Side-chain replacements in a nanobody against a GNAT acetyltransferase

The target was an acetyltransferase (GNAT) domain-containing protein from Streptomycetaceae: MVEPSDELASFSVVELASQELAGEALLWAIDTHNRTAHIGISLRPSFRGRGLGADVLDTLCAYAFTVRGLHRLQVDTLADNASMLAAAERVGFVREGTLRSAAWVYGGRVDEVVLGLLAQEWTPRQHLGAGSAGHDAARR

The starting nanobody, numbered sequentially along its chain, was: QLQLVESGGGLVQAGGSLRLSCTASGSTYLMGWFRQGPGKEREFVAVIRWRDGKAYYVDSVKGRFTISRDNAKNTLYLQMNSLKSEDTAVYYCAAAEYAGFDPIYWGKGTRVTVSS

The two are predicted to dock like this:
Amino acid sequence: MVEPSDELASFSVVELASQELAGEALLWAIDTHNRTAHIGISLRPSFRGRGLGADVLDTLCAYAFTVRGLHRLQVDTLADNASMLAAAERVGFVREGTLRSAAWVYGGRVDEVVLGLLAQEWTPRQHLGAGSAGHDAARR
Amino acid sequence: QLQLVESGGGLVQAGGSLRLSCTASGSTYLMGWFRQGPGKEREFVAVIRWRDGKAYYVDSVKGRFTISRDNAKNTLYLQMNSLKSEDTAVYYCAAAEYAGFDPIYWGKGTRVTVSS
């Protein structure tokens, strides 16, 4: 667990069926005064396109809103990252803006999309009666 | 592609110190260190926001490890003091070019062995 004054929690993402490391997830820049944080997710290429991104986001939302008592979460992604945009929107994140030319990735400038989610807007997936085993965010 | 090259690993006695370095081939927004011990999953160690140097640490290394950067050299450092046997791991440099972490870039790793 990240120290109480600290502004980061990290998670290894493990696919349950294979027990393989699928990626990393972070809740970072945690601001306890404003009760806000940023989410970072990086999945290994072989684990993309399986709905895992949305499951990881939802798990982080559950932790952030119910364990850390946060009010707002932010996701940043590249404008052409259709799968992350779709995953965030599926969880309930709202597009708040496009930051023109905000990222220098692969030697070029690309736009960045900012999405936000407020605690009252989030609907916990585990209340839907599904016995989901979760998608494997392993807490440390 | 952003490339990360680690150095500074080695064998050290418990209680000792090592300083790891990681040089990035281009600009970054966040840089940090993860580690993977024998038979364990890769775990977070520390990260620094490049623009202002604000650092974040896992609890198990607070007070013992210090992350820092040299903007002019695009180089990240991890000063590891009061090393313990549980710090034995391959240490990986990691970086993100923006706030989103996708993609996240990884170095090859540098091995740290702490003997008792």

Nothing was measured at the bench; all structures and effects on binding were computed.

The first variant carried Gly100→Ile in the binder's CDR3, and the predicted result was a large loss of binding. The glycine had only grazed target Gly40, Ile41 and Asp76, yet with isoleucine the binder could not be placed reliably. Probably there was no room for a branched side chain, and the starting design remained the running best.

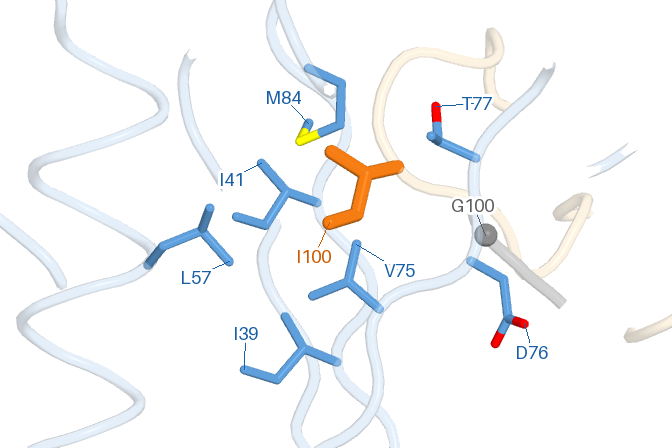
Gly100→Ile laid onto the earlier pose near target Ile41 and Asp76, with the old side chain gray, the new one orange and target residues blue. In every panel, a dashed line is a polar contact in that particular model; the text follows the consensus of the predictions, so the two can differ.

The Glu97→Val and Ala99→Lys variant, set against the running best, was predicted to bind more strongly. In CDR3, Glu97 had merely brushed target Tyr106, whereas valine settled against target Val105, a sensible nonpolar match. Lysine kept alanine's contact with target Asp76, brought a complementary charge, and reached target Trp28. Elsewhere, binder Pro103 met target Tyr106 and binder Leu30 left Trp28. Neither replacement could be credited alone, and both were carried forward.

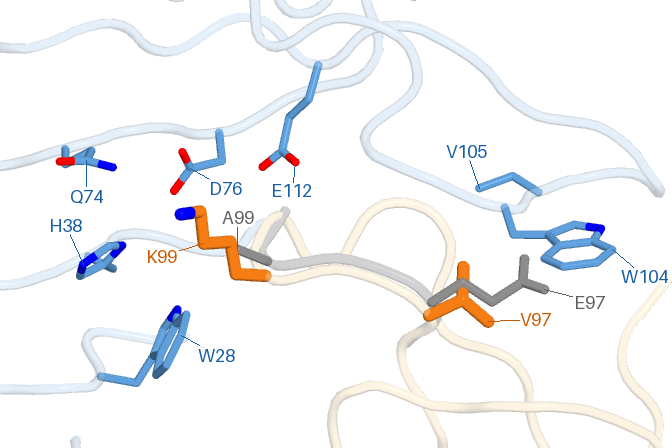
Ala99→Lys and Glu97→Val with target Trp28, Asp76 and Val105.

Under Lys99→Pro, the modelled interface became much weaker. Lysine had rested against target Trp28 and Asp76, and no dependable pose emerged without it. Proline removes reach and charge while restricting the backbone, which this version of the binder apparently could not accommodate. Lysine stayed.

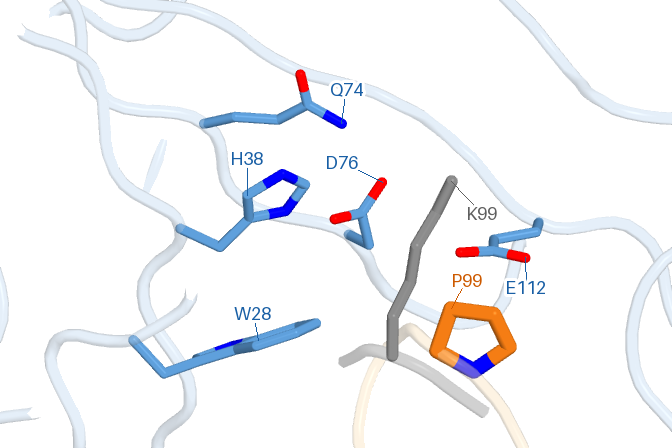
Lys99→Pro laid onto the earlier pose, near target Trp28, Asp76 and Glu112.

My read of the prediction for Tyr29→Ile, in CDR1, was a large loss in affinity. The tyrosine had lain against target Trp28, and the variant had no convincing placement. A short aliphatic group may be a poor substitute for a ring against that indole, and the replacement was dropped.

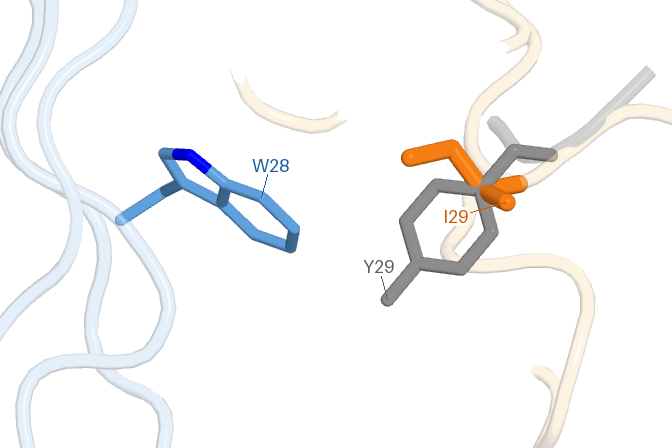
Tyr29→Ile beside target Trp28.

With Lys54→Ser and Lys99→Pro, the binder was predicted to hold the target less firmly. Lys54, in CDR2, had no persistent partner, while Lys99 had touched target Trp28 and Asp76. The pose was again uncertain. The loss was milder than with proline alone, but the pair was not kept.

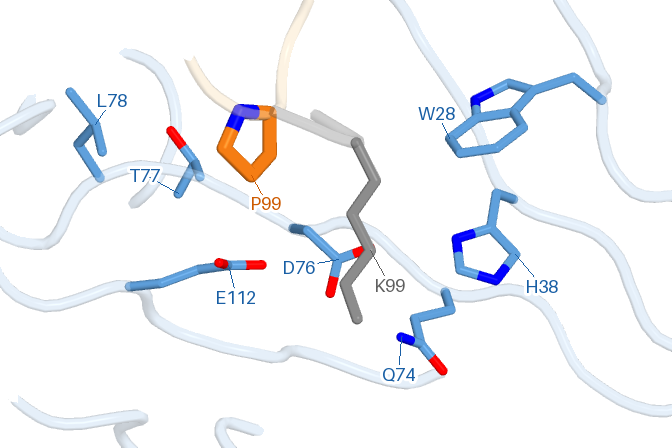
Lys99→Pro with target Trp28, Asp76, Leu78 and Glu112.

The computed call for Thr28→Ile, in CDR1, was a loss of binding. Neither side chain engaged the target consistently, but the salt bridge from binder Asp102 to target Arg48 disappeared. That suggested an indirect effect on how CDR3 sat, and the running best stood.

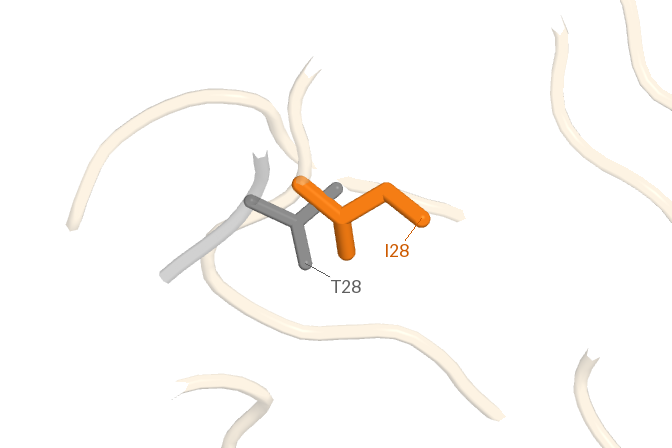
Thr28→Ile, with no target residue close enough to draw.

The Lys54→Asn variant was a weaker predicted binder than the running best. Neither residue made a lasting target contact, though binder Tyr56 lost target Leu8 and binder Pro103 lost target Tyr106. The contacts did not reveal how the change reached them, and asparagine was discarded.

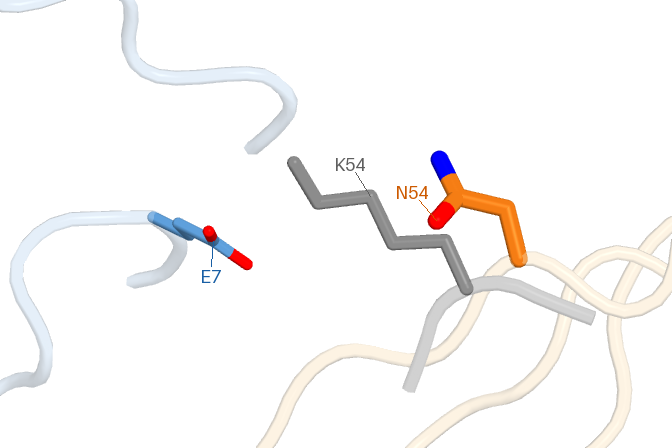
Lys54→Asn near target Glu7.

Under Tyr98→Val, in CDR3, the predicted interface weakened sharply. Tyrosine had spread across target Thr77, Leu78, Ala103 and Glu112, and valine left the binder without a well-defined position. It was probably too small to cover that patch, so tyrosine remained.

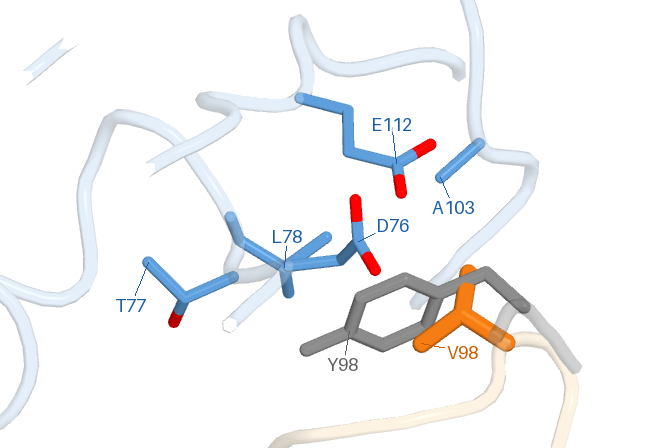
Tyr98→Val laid onto the earlier pose, by target Thr77, Leu78, Ala103 and Glu112.

With Thr28→Ile and Lys99→Pro, the modelled binder held the target far more firmly. The pose shifted: position 99 gave up target Trp28, kept Asp76 and gained Glu112, while Ile28 still had no regular partner. Binder Leu30 returned to Trp28, and in the framework Phe44 made a backbone hydrogen bond to target Ser10 as Val47 took over its contact with target Leu8. Binder Arg42 lost a hydrogen bond to target Ser12, and binder Tyr98 left target Thr77.

Each replacement had hurt on its own in this same background, so the gain belonged to the pair. Perhaps a stiffer CDR3 suited a pose available only with the altered CDR1, though the contacts did not establish that. This became the running best.

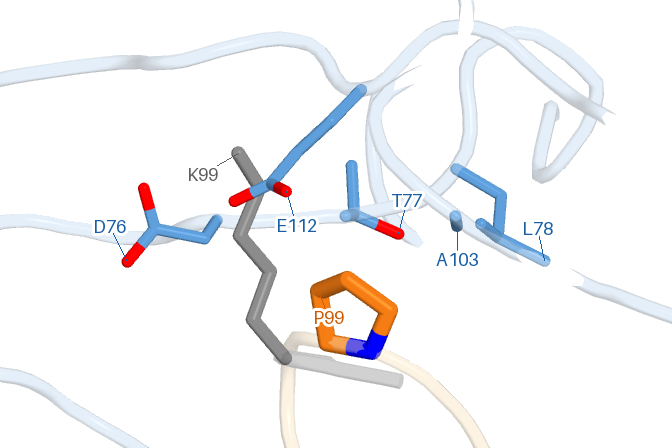
Lys99→Pro, with the old binder laid onto the new pose, near target Asp76, Leu78 and Glu112.

The prediction for Leu30→Ile with Gly100→Trp was a large loss of binding. Leu30 had touched target Trp28, and Gly100 had made main-chain hydrogen bonds with the backbone of target Ile41 and Asp76. No trustworthy pose remained, and neither replacement was kept. Backbones that close leave little space for tryptophan, although Ile30 may also have contributed.

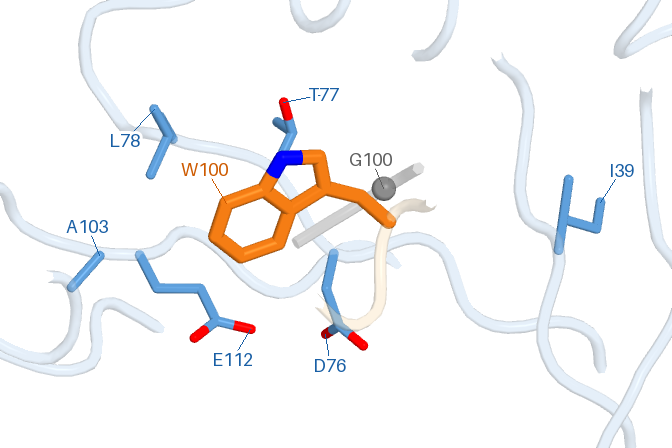
Gly100→Trp with target Ile39, Asp76 and Leu78.

The Ser27→Arg and Val47→Ala variant was computed to bind far more weakly than the running best. Ser27, in CDR1, had no stable contact, whereas Val47 had leaned on target Leu8. The variant could not be positioned with confidence and was dropped; lost hydrophobic contact, the bulky new cation, or both could have been responsible.

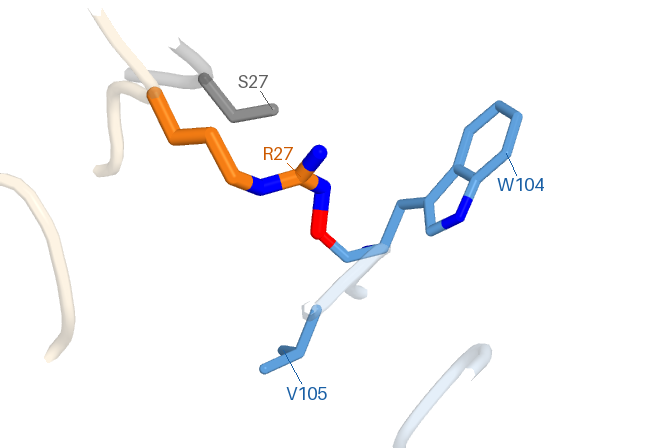
Ser27→Arg near target Trp104 and Val105.

Under Ser27→Arg and Asp102→Ile, the interface was predicted to become far weaker. Ser27 had no regular contact to lose, but Asp102 had paired with target Arg48, which isoleucine cannot do. That plausibly explained the uncertain pose, though the arginine replacement was never tested alone. Both were set aside.

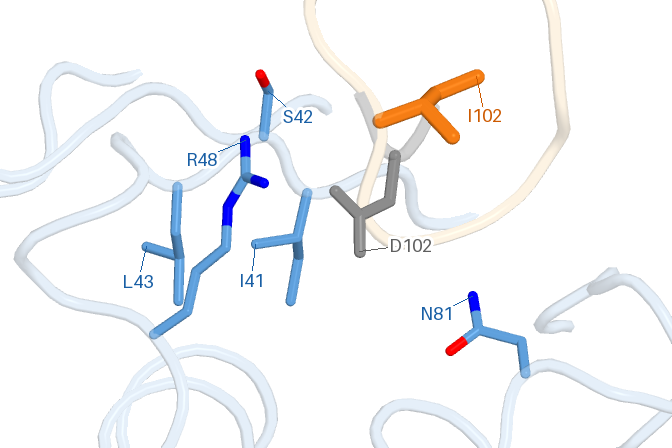
Asp102→Ile with target Ser42, Arg48 and Asn81.

I read the prediction for Ser27→Thr with Tyr98→Asn as a large loss in affinity. Tyr98, unlike Ser27, had clear partners, target Leu78 and Val105, and the variant found no reliable pose. Together with the earlier valine result, this suggested that position 98 needed a broad ring, without clearing the threonine. The running best was unchanged.

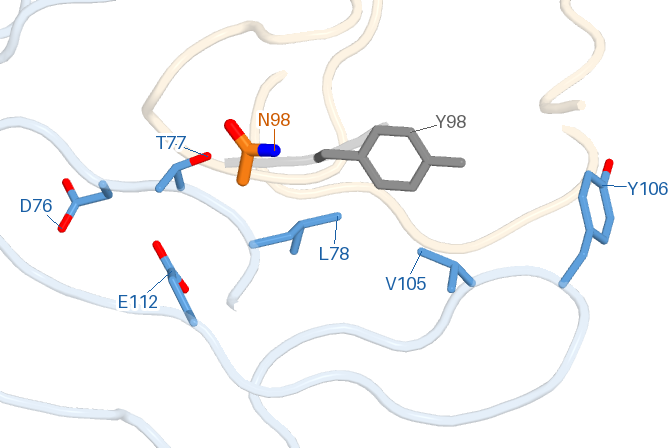
Tyr98→Asn with target Leu78, Val105 and Glu112.

With Tyr29→Leu and Ile104→Arg, the binder was expected to grip the target much less firmly. Tyr29 had met target Trp28, while Ile104 in CDR3 had both touched target Ser42 and hydrogen-bonded to it through the backbone. The placement became doubtful, perhaps from losing the ring, perhaps from crowding a long charged group beside Ser42. Neither was retained.

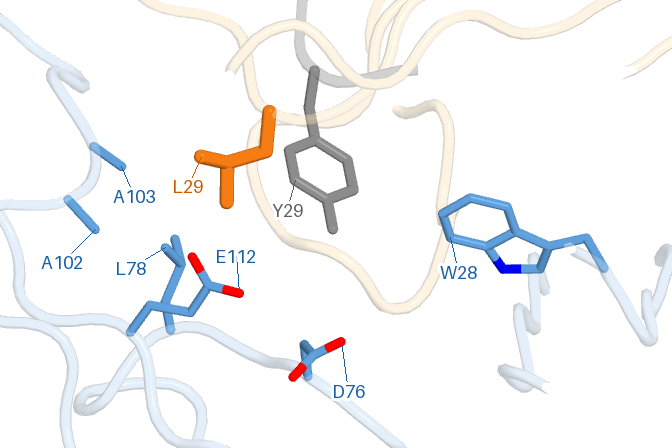
Tyr29→Leu with target Trp28, Asp76 and Leu78.

The computed call for Gly100→Arg with Asp102→Ser was a large loss of binding. The original residues had supplied backbone bonds to target Ile41 and Asp76 and the salt bridge to Arg48; the variant had no credible pose and was dropped. Added bulk and lost charge were both plausible causes.

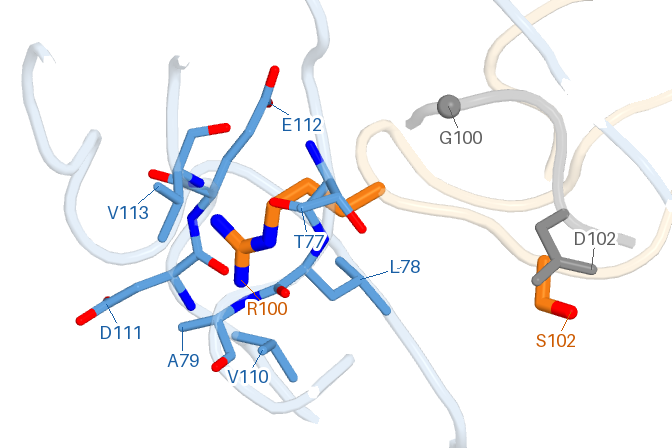
Gly100→Arg and Asp102→Ser laid onto the earlier pose, with target Thr77, Leu78, Asp111 and Glu112.

The Lys54→Ser variant, compared with the running best, was a stronger predicted binder. Neither residue held a steady contact, and binder Phe44 actually lost its packing against target Ser10, so the contacts did not explain the gain. Charge removal alone seemed insufficient, since asparagine had hurt in an earlier background. Serine was carried forward.

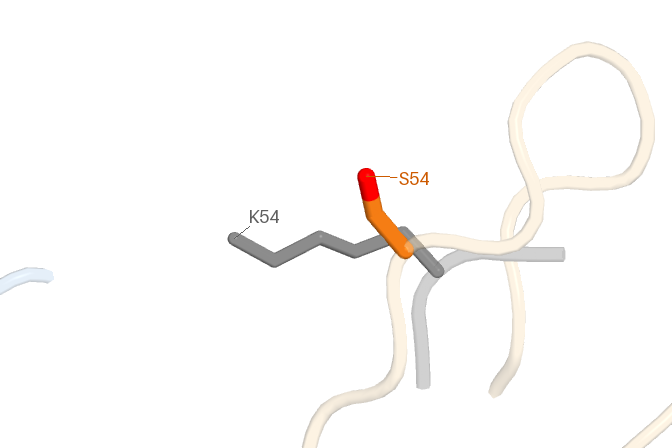
Lys54→Ser, with no target residue near enough to show.

Under Tyr56→Phe and Asp102→Glu, the modelled interface became much weaker. At the end of CDR2, phenylalanine kept tyrosine's contacts with target Glu7, Leu8, Trp28 and Ala29. Glutamate preserved the bridge to target Arg48 but no longer lay against Ser42, and binder Glu41 lost target Arg140. The longer acid may have fitted poorly, though the missing hydroxyl could also have mattered. Neither replacement was adopted.

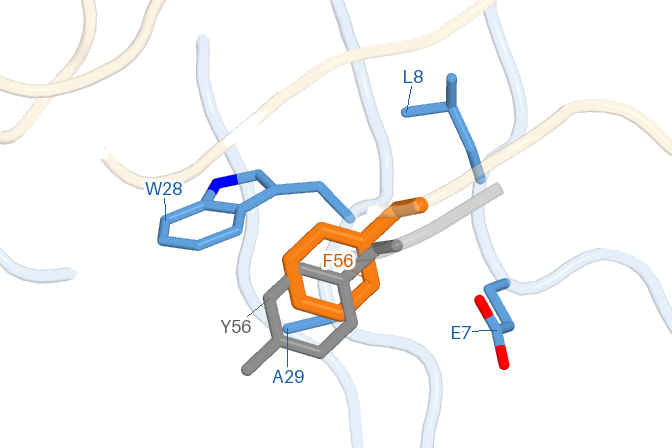
Tyr56→Phe with target Glu7, Leu8, Trp28 and Ala29.

The best design overall carried Thr28→Ile, Lys54→Ser, Glu97→Val and Ala99→Pro. It had a confidently modelled interface and was predicted to bind far better than the start: QLQLVESGGGLVQAGGSLRLSCTASGSIYLMGWFRQGPGKEREFVAVIRWRDGSAYYVDSVKGRFTISRDNAKNTLYLQMNSLKSEDTAVYYCAAAVYPGFDPIYWGKGTRVTVSS

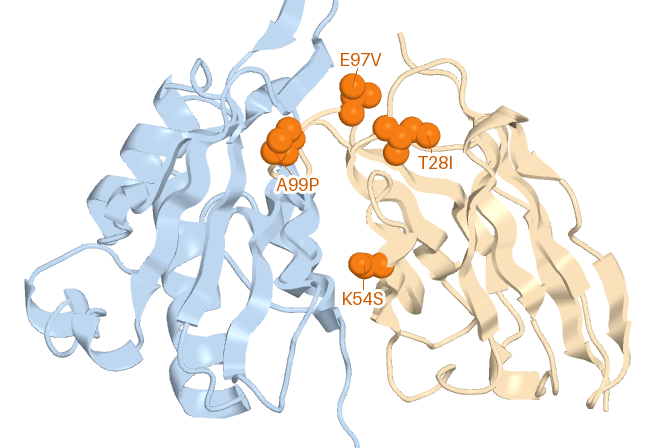
The final complex, with the target pale blue, the binder pale orange and side chains that differ from the start as orange spheres.

For this target, the predictions favored a CDR3 lying close against the strands: Gly100 bonded to the backbone of target Ile41 and Asp76, Tyr98 covering Leu78 and Val105, Phe101 on Leu26 and Gly40, Ile104 beside Ser42, and the short acid Asp102 paired with Arg48. Around it, they favored aromatic and nonpolar side chains at binder Tyr29, Leu30, Val47 and Tyr56 over target Trp28 and Leu8. Binder Arg42, Glu43 and Lys62 added salt bridges to target Glu24, Arg140 and Glu7, respectively, although these, like Phe101, were never varied.

The predictions disfavored bulk at binder position 100, loss of the rings at 29 and 98 and, on the evidence of paired replacements only, departures from Asp102. They favored Ser54 without an evident contact, and Pro99 only alongside Ile28, so a replacement that fared badly alone could still be worth trying in combination.